The target was a UPF0033 domain-containing protein from Psychromonas: MEVLDLQKIRCPMSLVKLKRYLLFYDASSNKQQDSQLCLLFSNQQAMQDIILYLDKKRYDYSSIITDKQVAIVMRISANN

The starting binder was an antibody Fv: VH: EVQLVQSGAEVKKPGESLKISCKGSGRGFKYLTVGWVRQMPGKGLEWMGDIKPLASKTTYSEKFKVQVTISADKSISTAYLQWSSLKASDTAMYYCARGHGYNGRGGGSIFEYWGQGTLVTVSS VL: DIVMTQTPLSLSVTPGQPASISCRSSQSLLNSYGDTLLHWYLQKPGQSPQLLIYKASNRFSGVPDRFSGSGSGTDFTLKISRVEAEDVGVYYCSQSLQSPITFGQGTKVEIK

The predicted pose of the binder on its target:
Amino acid sequence: MEVLDLQKIRCPMSLVKLKRYLLFYDASSNKQQDSQLCLLFSNQQAMQDIILYLDKKRYDYSSIITDKQVAIVMRISANN
Amino acid sequence: EVQLVQSGAEVKKPGESLKISCKGSGRGFKYLTVGWVRQMPGKGLEWMGDIKPLASKTTYSEKFKVQVTISADKSISTAYLQWSSLKASDTAMYYCARGHGYNGRGGGSIFEYWGQGTLVTVSS
Amino acid sequence: DIVMTQTPLSLSVTPGQPASISCRSSQSLLNSYGDTLLHWYLQKPGQSPQLLIYKASNRFSGVPDRFSGSGSGTDFTLKISRVEAEDVGVYYCSQSLQSPITFGQGTKVEIK
Repeated sequence: MEVLDLQKIRCPMSLVKLKRYLLFYDASSNKQQDSQLCLLFSNQQAMQDIILYLDKKRYDYSSIITDKQVAIVMRISANN
Repeated sequence: EVQLVQSGAEVKKPGESLKISCKGSGRGFKYLTVGWVRQMPGKGLEWMGDIKPLASKTTYSEKFKVQVTISADKSISTAYLQWSSLKASDTAMYYCARGHGYNGRGGGSIFEYWGQGTLVTVSS
Repeated sequence: DIVMTQTPLSLSVTPGQPASISCRSSQSLLNSYGDTLLHWYLQKPGQSPQLLIYKASNRFSGVPDRFSGSGSGTDFTLKISRVEAEDVGVYYCSQSLQSPITFGQGTKVEIK
């Protein structure tokens, strides 16, 4: 599974980086590419900003919140 | 290529212990959900439980909760299914599968990628 | 537990003809966000299961467009518009709405 590290990047740049990644994935997709992507965040607020986008665009995801980790695992399907 | 590689086939006697493994490839294994699915000879699929390796959070089917232990070692991207005392009725194919929860708000996993299976035969 | 019931349990199809498999759940699979947590898997002979359709109607990556899923609530259908030799195997519906995750009994599809 690919990991996109957004821990050092703040909104709006974290969202720009995610959108760019998804656009590149769609342009280069093939049957053997992993359909799952992990997003890493420094805090829950940064994750919530991305969740608003994922909900609006109807992406499938799950959130992971622990004492040490704030992350999202999402499906990169273009046809949500 | 996405791969889940399971440990090889096992032939055991009743009362013996066993631990089978499921190794993920690539980064980010610890952020996934890994499920275990049993298929008895000539039968359908049965969900046994799953684990989120990062938090070591396990969820068991009540049917299997006291029969098996699900664990993971996130440092080597590996999940485990373990019996302390095998029975002949444990003879089956065991699959691991990876997925994630749905919309981050609950529900069970959608299993997008599956291991090759581990055949466990328990006979005297 | 949510019981998943498939019909038929066995299906023999002439190559190039359509096939249809029904799945019924003992309760609605619609979650509070408006998504239907019903999925279809195929297990080809001697192989591991593979995901075909997720959330009732979405084809998974690499799945041919001759596969389609439909339905809502408690009644669901998987259709194969033109069955090919590689489509032989056992098809399972599954729900992920609540624990335990449950599967239908399977539908064995054979070429006649």

The site spanned target strands carrying Q36, C38, L40, Y61, S62, I64 and R75, together with loop residues such as M1, D34 and D60. Binder residues are prefixed H: (heavy) or L: (light), target residues have no prefix, and numbering is sequential along each chain. All structures and binding outcomes were computed rather than measured.

## Mutant 1

When R to L at position H:98 and Y to W at L:54 were introduced, predicted binding weakened. The mutant could not be placed reliably. Leucine could supply neither the arginine's salt bridge to D34 nor its hydrogen bond to Q36, but the tryptophan may also have contributed.

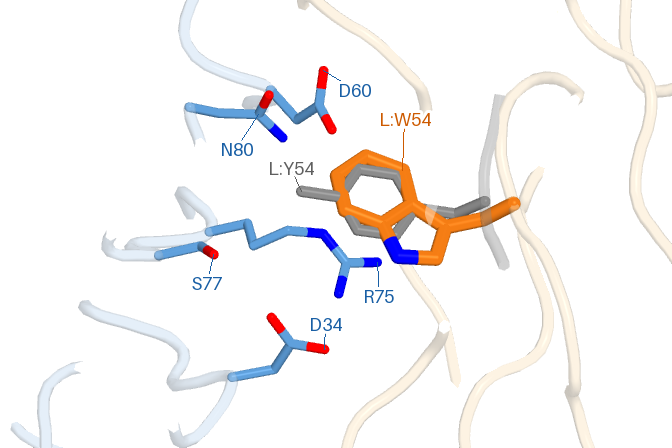
Y to W at L:54 near D60 and R75, with the old side chain gray, the new orange and target residues blue. In every panel, a dashed line is a polar contact in that particular model; the discussion ignores those that don't recur across predictions.

## Mutant 2

Given H to L at position H:100, predicted binding rose. This CDR-H3 residue kept D60, V73 and R75 as neighbours and exchanged Q36 for M74, perhaps suiting the nonpolar surface there. The mutant became the working design.

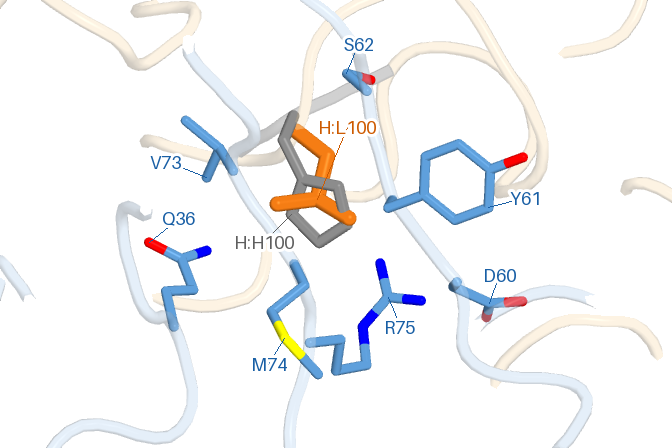
H to L at H:100, with D60, V73, M74 and R75.

## Mutant 3

G to L at position H:101, N to R at H:103 and I to D at H:110 yielded a tighter predicted binder and were carried forward. H:R103 gave up hydrogen bonds to S62 and S63 for one to Y61 and a salt bridge with D55. H:D110 paired with R75, which isoleucine had only grazed, and the H:L101 backbone bonded to S62. Charge complementarity probably helped, although no mutation was tested alone.

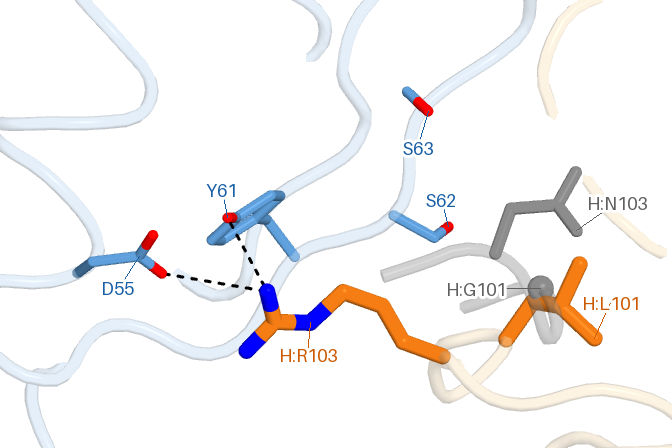
N to R at H:103 and G to L at H:101, with D55, Y61 and S62.

## Mutant 4

R to V at position H:27 and Y to W at L:54 strongly disfavored predicted binding. H:27, in CDR-H1, remained marginal, while the framework tryptophan kept R75 and reached N79. Hydrogen bonds from H:Y31 to Q69 and H:R103 to Y61 disappeared, suggesting disruption at a distance.

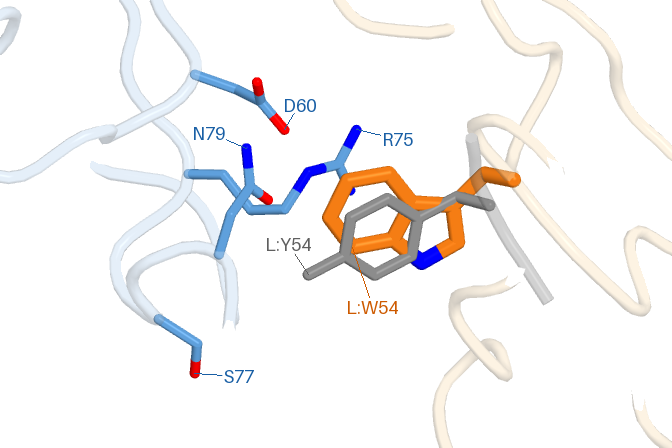
Y to W at L:54, with R75 and N79.

## Mutant 5

The mutant with L to F at position H:101 and N to D at L:58 was predicted to bind less avidly than the working design. Phenylalanine lost the backbone hydrogen bond to S62, possibly because its ring displaced the loop. L:58, in CDR-L2, only skimmed the target's C-terminus in either form.

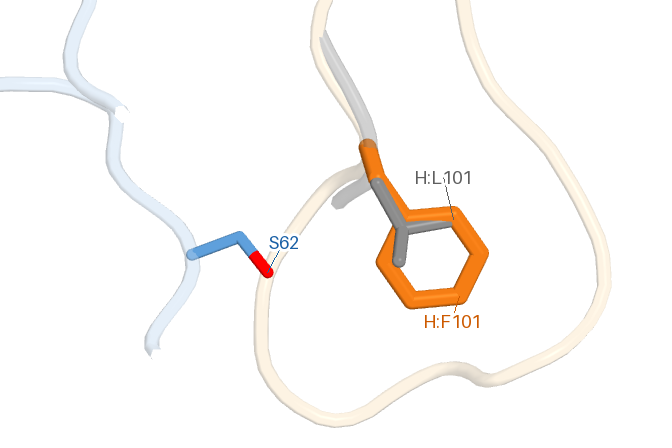
L to F at H:101, beside S62.

## Mutant 6

When G to I at position H:28 and L to S at H:101 were introduced, predicted binding weakened greatly. Serine preserved the backbone bond to S62. Isoleucine, however, lay against M1 and C38 in place of glycine's backbone bond to M1, and the binder shifted, breaking the H:Y31 bond to Q69. CDR-H1 may have lacked room for a branched side chain here.

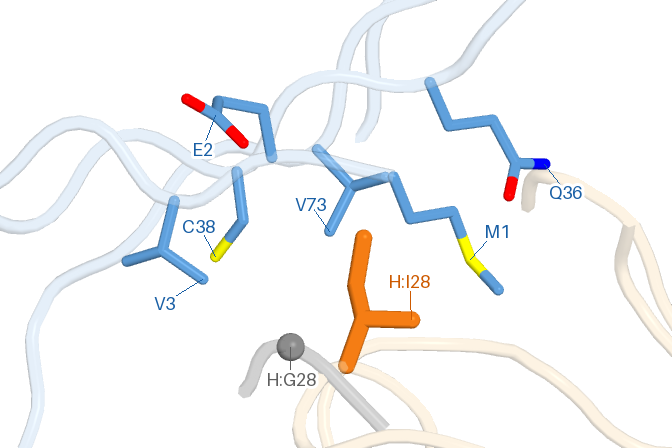
G to I at H:28, with M1 and C38.

## Mutant 7

Given L to H at position H:100 and Y to N at L:54, computed binding rose, and this became the working design. The restored histidine rested on D60 and Y61, leaving V73, M74 and R75, while asparagine largely withdrew from R75. New backbone hydrogen bonds joined H:S25 to M1 and H:G99 to Q36. Since leucine had earlier outperformed histidine, the preference at H:100 may have depended on L:54, or the asparagine may have outweighed a cost.

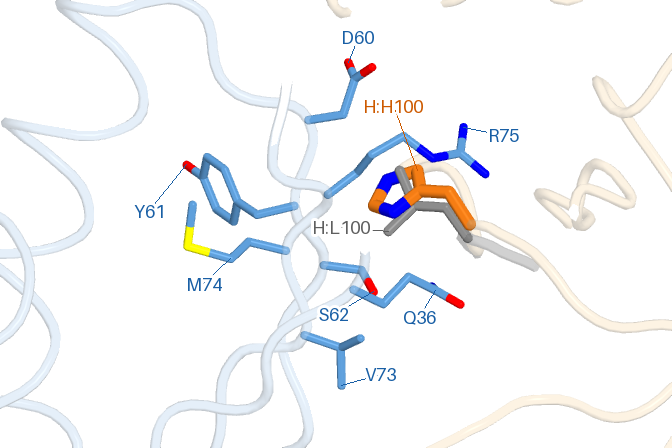
L to H at H:100, with D60, Y61 and V73.

## Mutant 8

Y to F at position H:31 yielded a much looser predicted binder. The ring still covered C38, L40, I64, Q69 and A71, and added M1, but the hydrogen bond to Q69 was gone. Because only a hydroxyl was removed, that bond appeared to be an important anchor beside this hydrophobic patch.

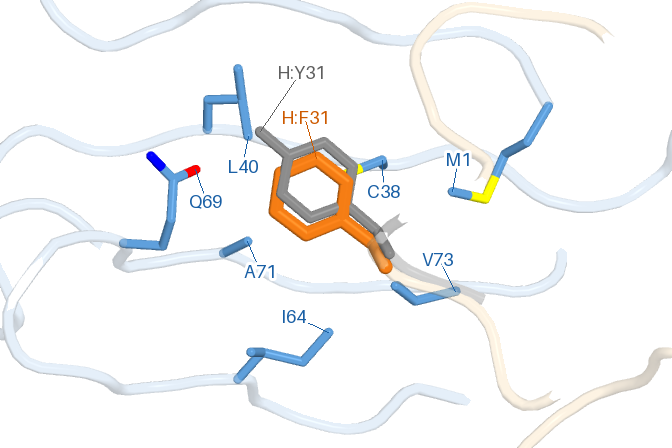
Y to F at H:31, with C38, L40, I64 and Q69.

## Mutant 9

R to M at position H:27 and L to Y at H:101 disfavored modelled binding. Methionine, like arginine, merely brushed M1 and V3. Tyrosine lost the backbone bond to S62, as phenylalanine had, suggesting that aromatic rings fitted poorly at H:101.

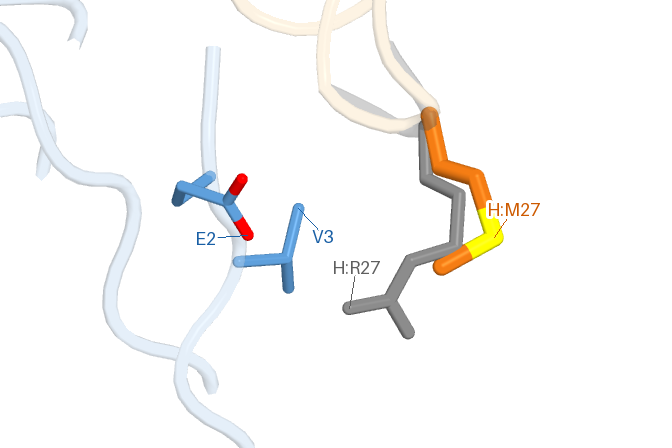
R to M at H:27, with E2 and V3.

## Mutant 10

The mutant with G to D at position H:28 and R to H at H:103 was expected to bind far less avidly than the working design. No dependable structure emerged. Aspartate may have disturbed the backbone pairing with M1, and histidine may have been too short to reproduce arginine's hydrogen bonds to Y61.

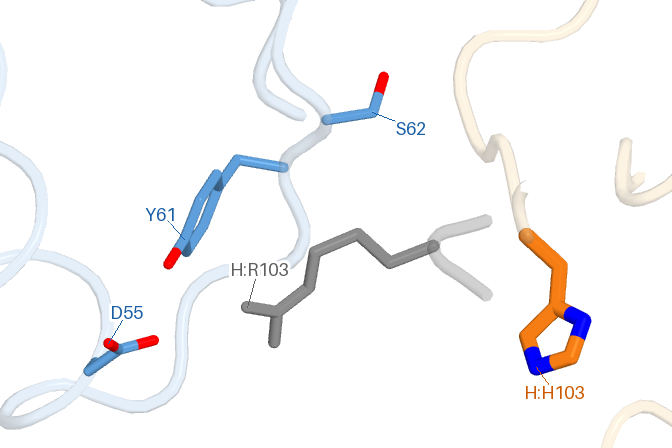
R to H at H:103, overlaid on the earlier pose, with D55, Y61 and S62.

## Mutant 11

When R to Y at position H:27, D to E at H:110 and E to D at H:112 were introduced, predicted binding weakened sharply. Both original acids had formed salt bridges with R75. Their charges were conserved, so reach may have mattered, but the new geometry was uncertain and the tyrosine's effect could not be separated.

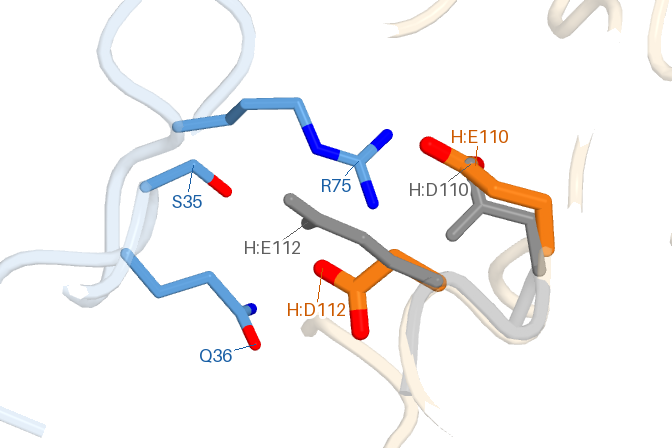
D to E at H:110 and E to D at H:112, overlaid on the earlier pose, with S35 and R75.

## Mutant 12

Given Y to F at position H:31, R to Y at H:98 and Y to N at H:113, predicted binding dropped. H:31 lost its hydrogen bond to Q69, H:98 its bonds to D34 and Q36, and H:113 its hold on D34 and S35. New H:R27 bonds to M1 and E2 might explain why the penalty was smaller than for phenylalanine alone.

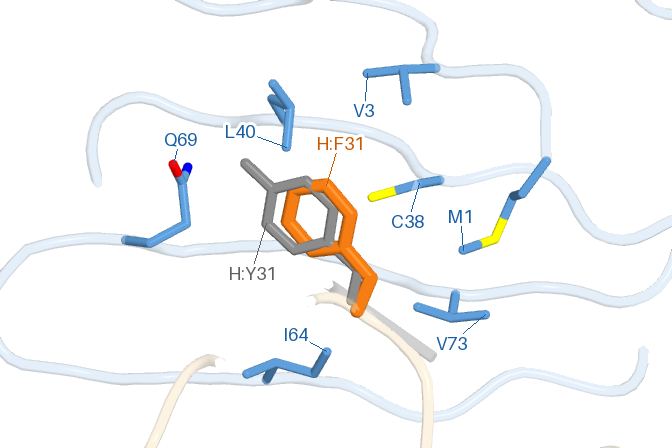
Y to F at H:31, with M1, C38, L40 and Q69.

## Mutant 13

Y to V at position H:31 and S to E at L:61 yielded a far looser predicted binder, with no trustworthy placement. L:S61 had made no lasting contact, so loss of the tyrosine's broad packing and hydroxyl was the likelier cause.

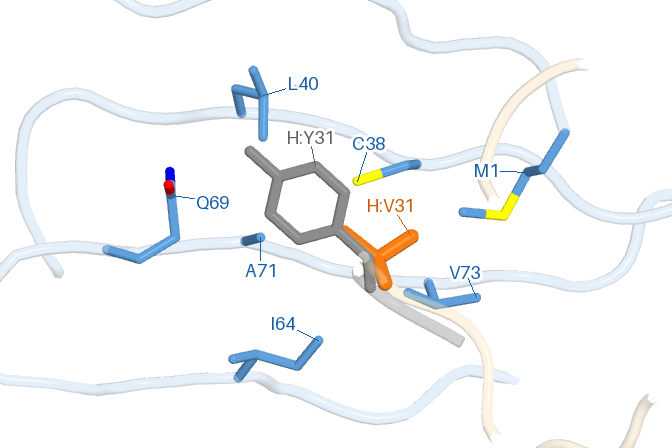
Y to V at H:31, overlaid on the earlier pose, with L40, I64 and Q69.

## Mutant 14

Y to G at position H:31 and S to Q at L:61 heavily disfavored computed binding. The complex was again unresolved, but glycine offered no side chain to cover the hydrophobic patch or reach Q69.

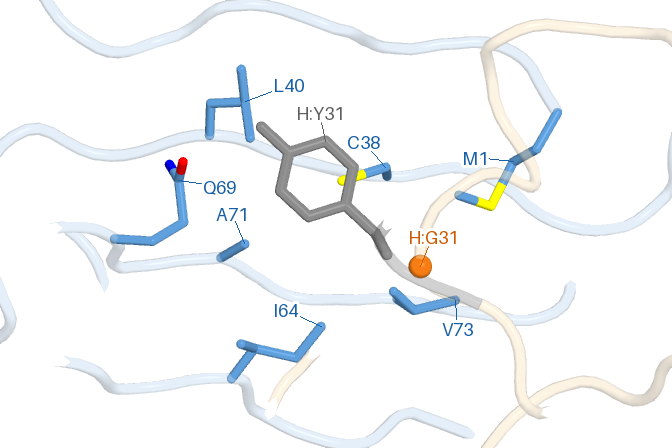
Y to G at H:31, overlaid on the earlier pose, with C38, L40 and Q69.

## Mutant 15

The mutant with G to D at position H:99 and Y to Q at H:102 was predicted to bind much less avidly than the working design. Glycine had hydrogen-bonded to Q36 through its backbone, and tyrosine to R75. Distortion of CDR-H3 was plausible, though no reliable model showed it.

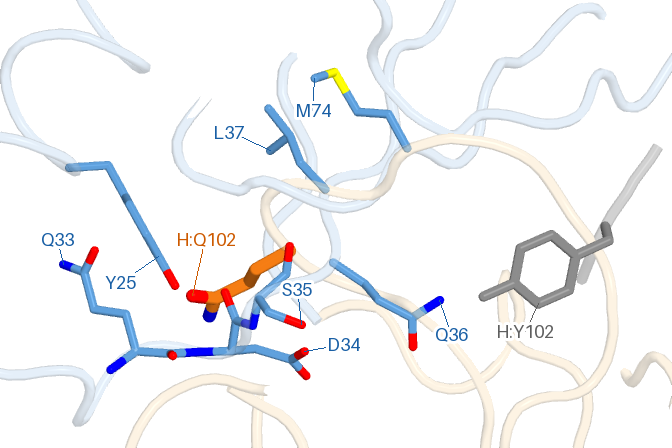
Y to Q at H:102, overlaid on the earlier pose, with D34, S35 and Q36.

## Mutant 16

When Y to V at position H:31, L to V at H:32 and G to H at H:99 were introduced, predicted binding weakened severely, leaving the orientation uncertain. The smaller valines may have reduced coverage of the hydrophobic patch and M1, while histidine may have hindered the backbone's approach to Q36.

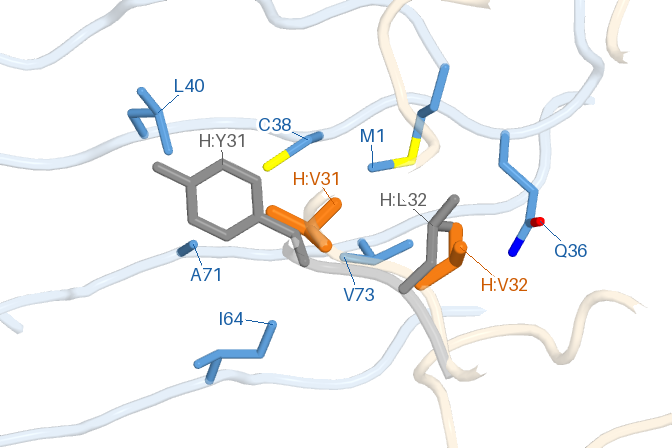
Y to V at H:31 and L to V at H:32, overlaid on the earlier pose, with M1, C38 and L40.

## Mutant 17

Given G to A at position H:28, L to D at H:101 and Y to K at H:102, predicted binding dropped steeply. The original residues had hydrogen-bonded to M1, S62 and R75, respectively. Lysine might have repelled R75, but without a credible structure the cause remained open.

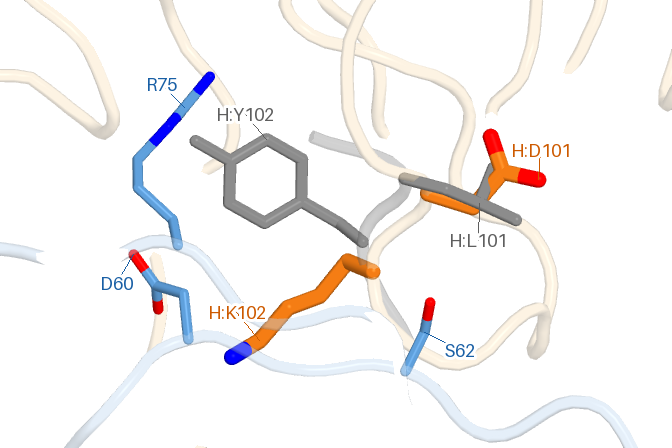
Y to K at H:102 and L to D at H:101, overlaid on the earlier pose, with D60, S62 and R75.

## Final design and target preferences

Mutant 7 was the best overall: VH: EVQLVQSGAEVKKPGESLKISCKGSGRGFKYLTVGWVRQMPGKGLEWMGDIKPLASKTTYSEKFKVQVTISADKSISTAYLQWSSLKASDTAMYYCARGHLYRGRGGGSDFEYWGQGTLVTVSS VL: DIVMTQTPLSLSVTPGQPASISCRSSQSLLNSYGDTLLHWYLQKPGQSPQLLINKASNRFSGVPDRFSGSGSGTDFTLKISRVEAEDVGVYYCSQSLQSPITFGQGTKVEIK

It differed from the start by H:L101, H:R103, H:D110 and L:N54 and was predicted to bind far better, with moderate confidence in the modelled interface.

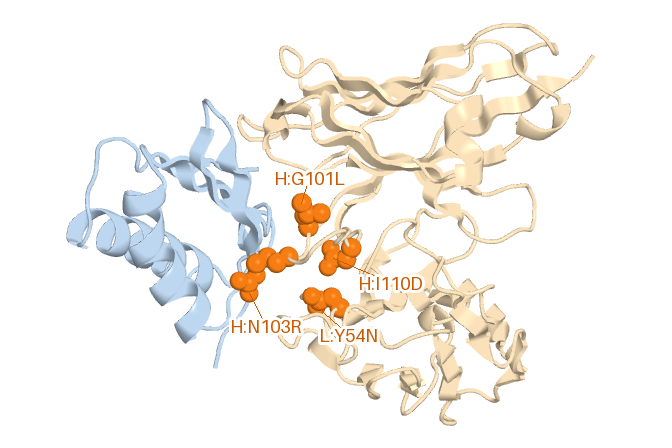
The final complex, with the target pale blue, the binder pale orange and side chains differing from the start as orange spheres.

The predictions favored an interface carried by CDR-H1 and CDR-H3. The clearest preference was tyrosine at H:31, with its ring on the C38, L40, I64 and A71 patch and its hydroxyl at Q69. Combined mutations also supported complementary polar side chains: arginine at H:98 for D34, arginine at H:103 for Y61, and aspartate at H:110 with glutamate at H:112 for R75. Backbone hydrogen bonds accompanied glycine at H:28 and H:99 and leucine at H:101. At H:100, leucine was preferred with tyrosine at L:54, but histidine with asparagine did better still.

The predictions argued against replacing H:Y31 and, less conclusively because the mutations came in groups, against side chains on those glycines, aromatic rings at H:101, tryptophan at L:54, and changes to H:Y102 or the acids facing R75.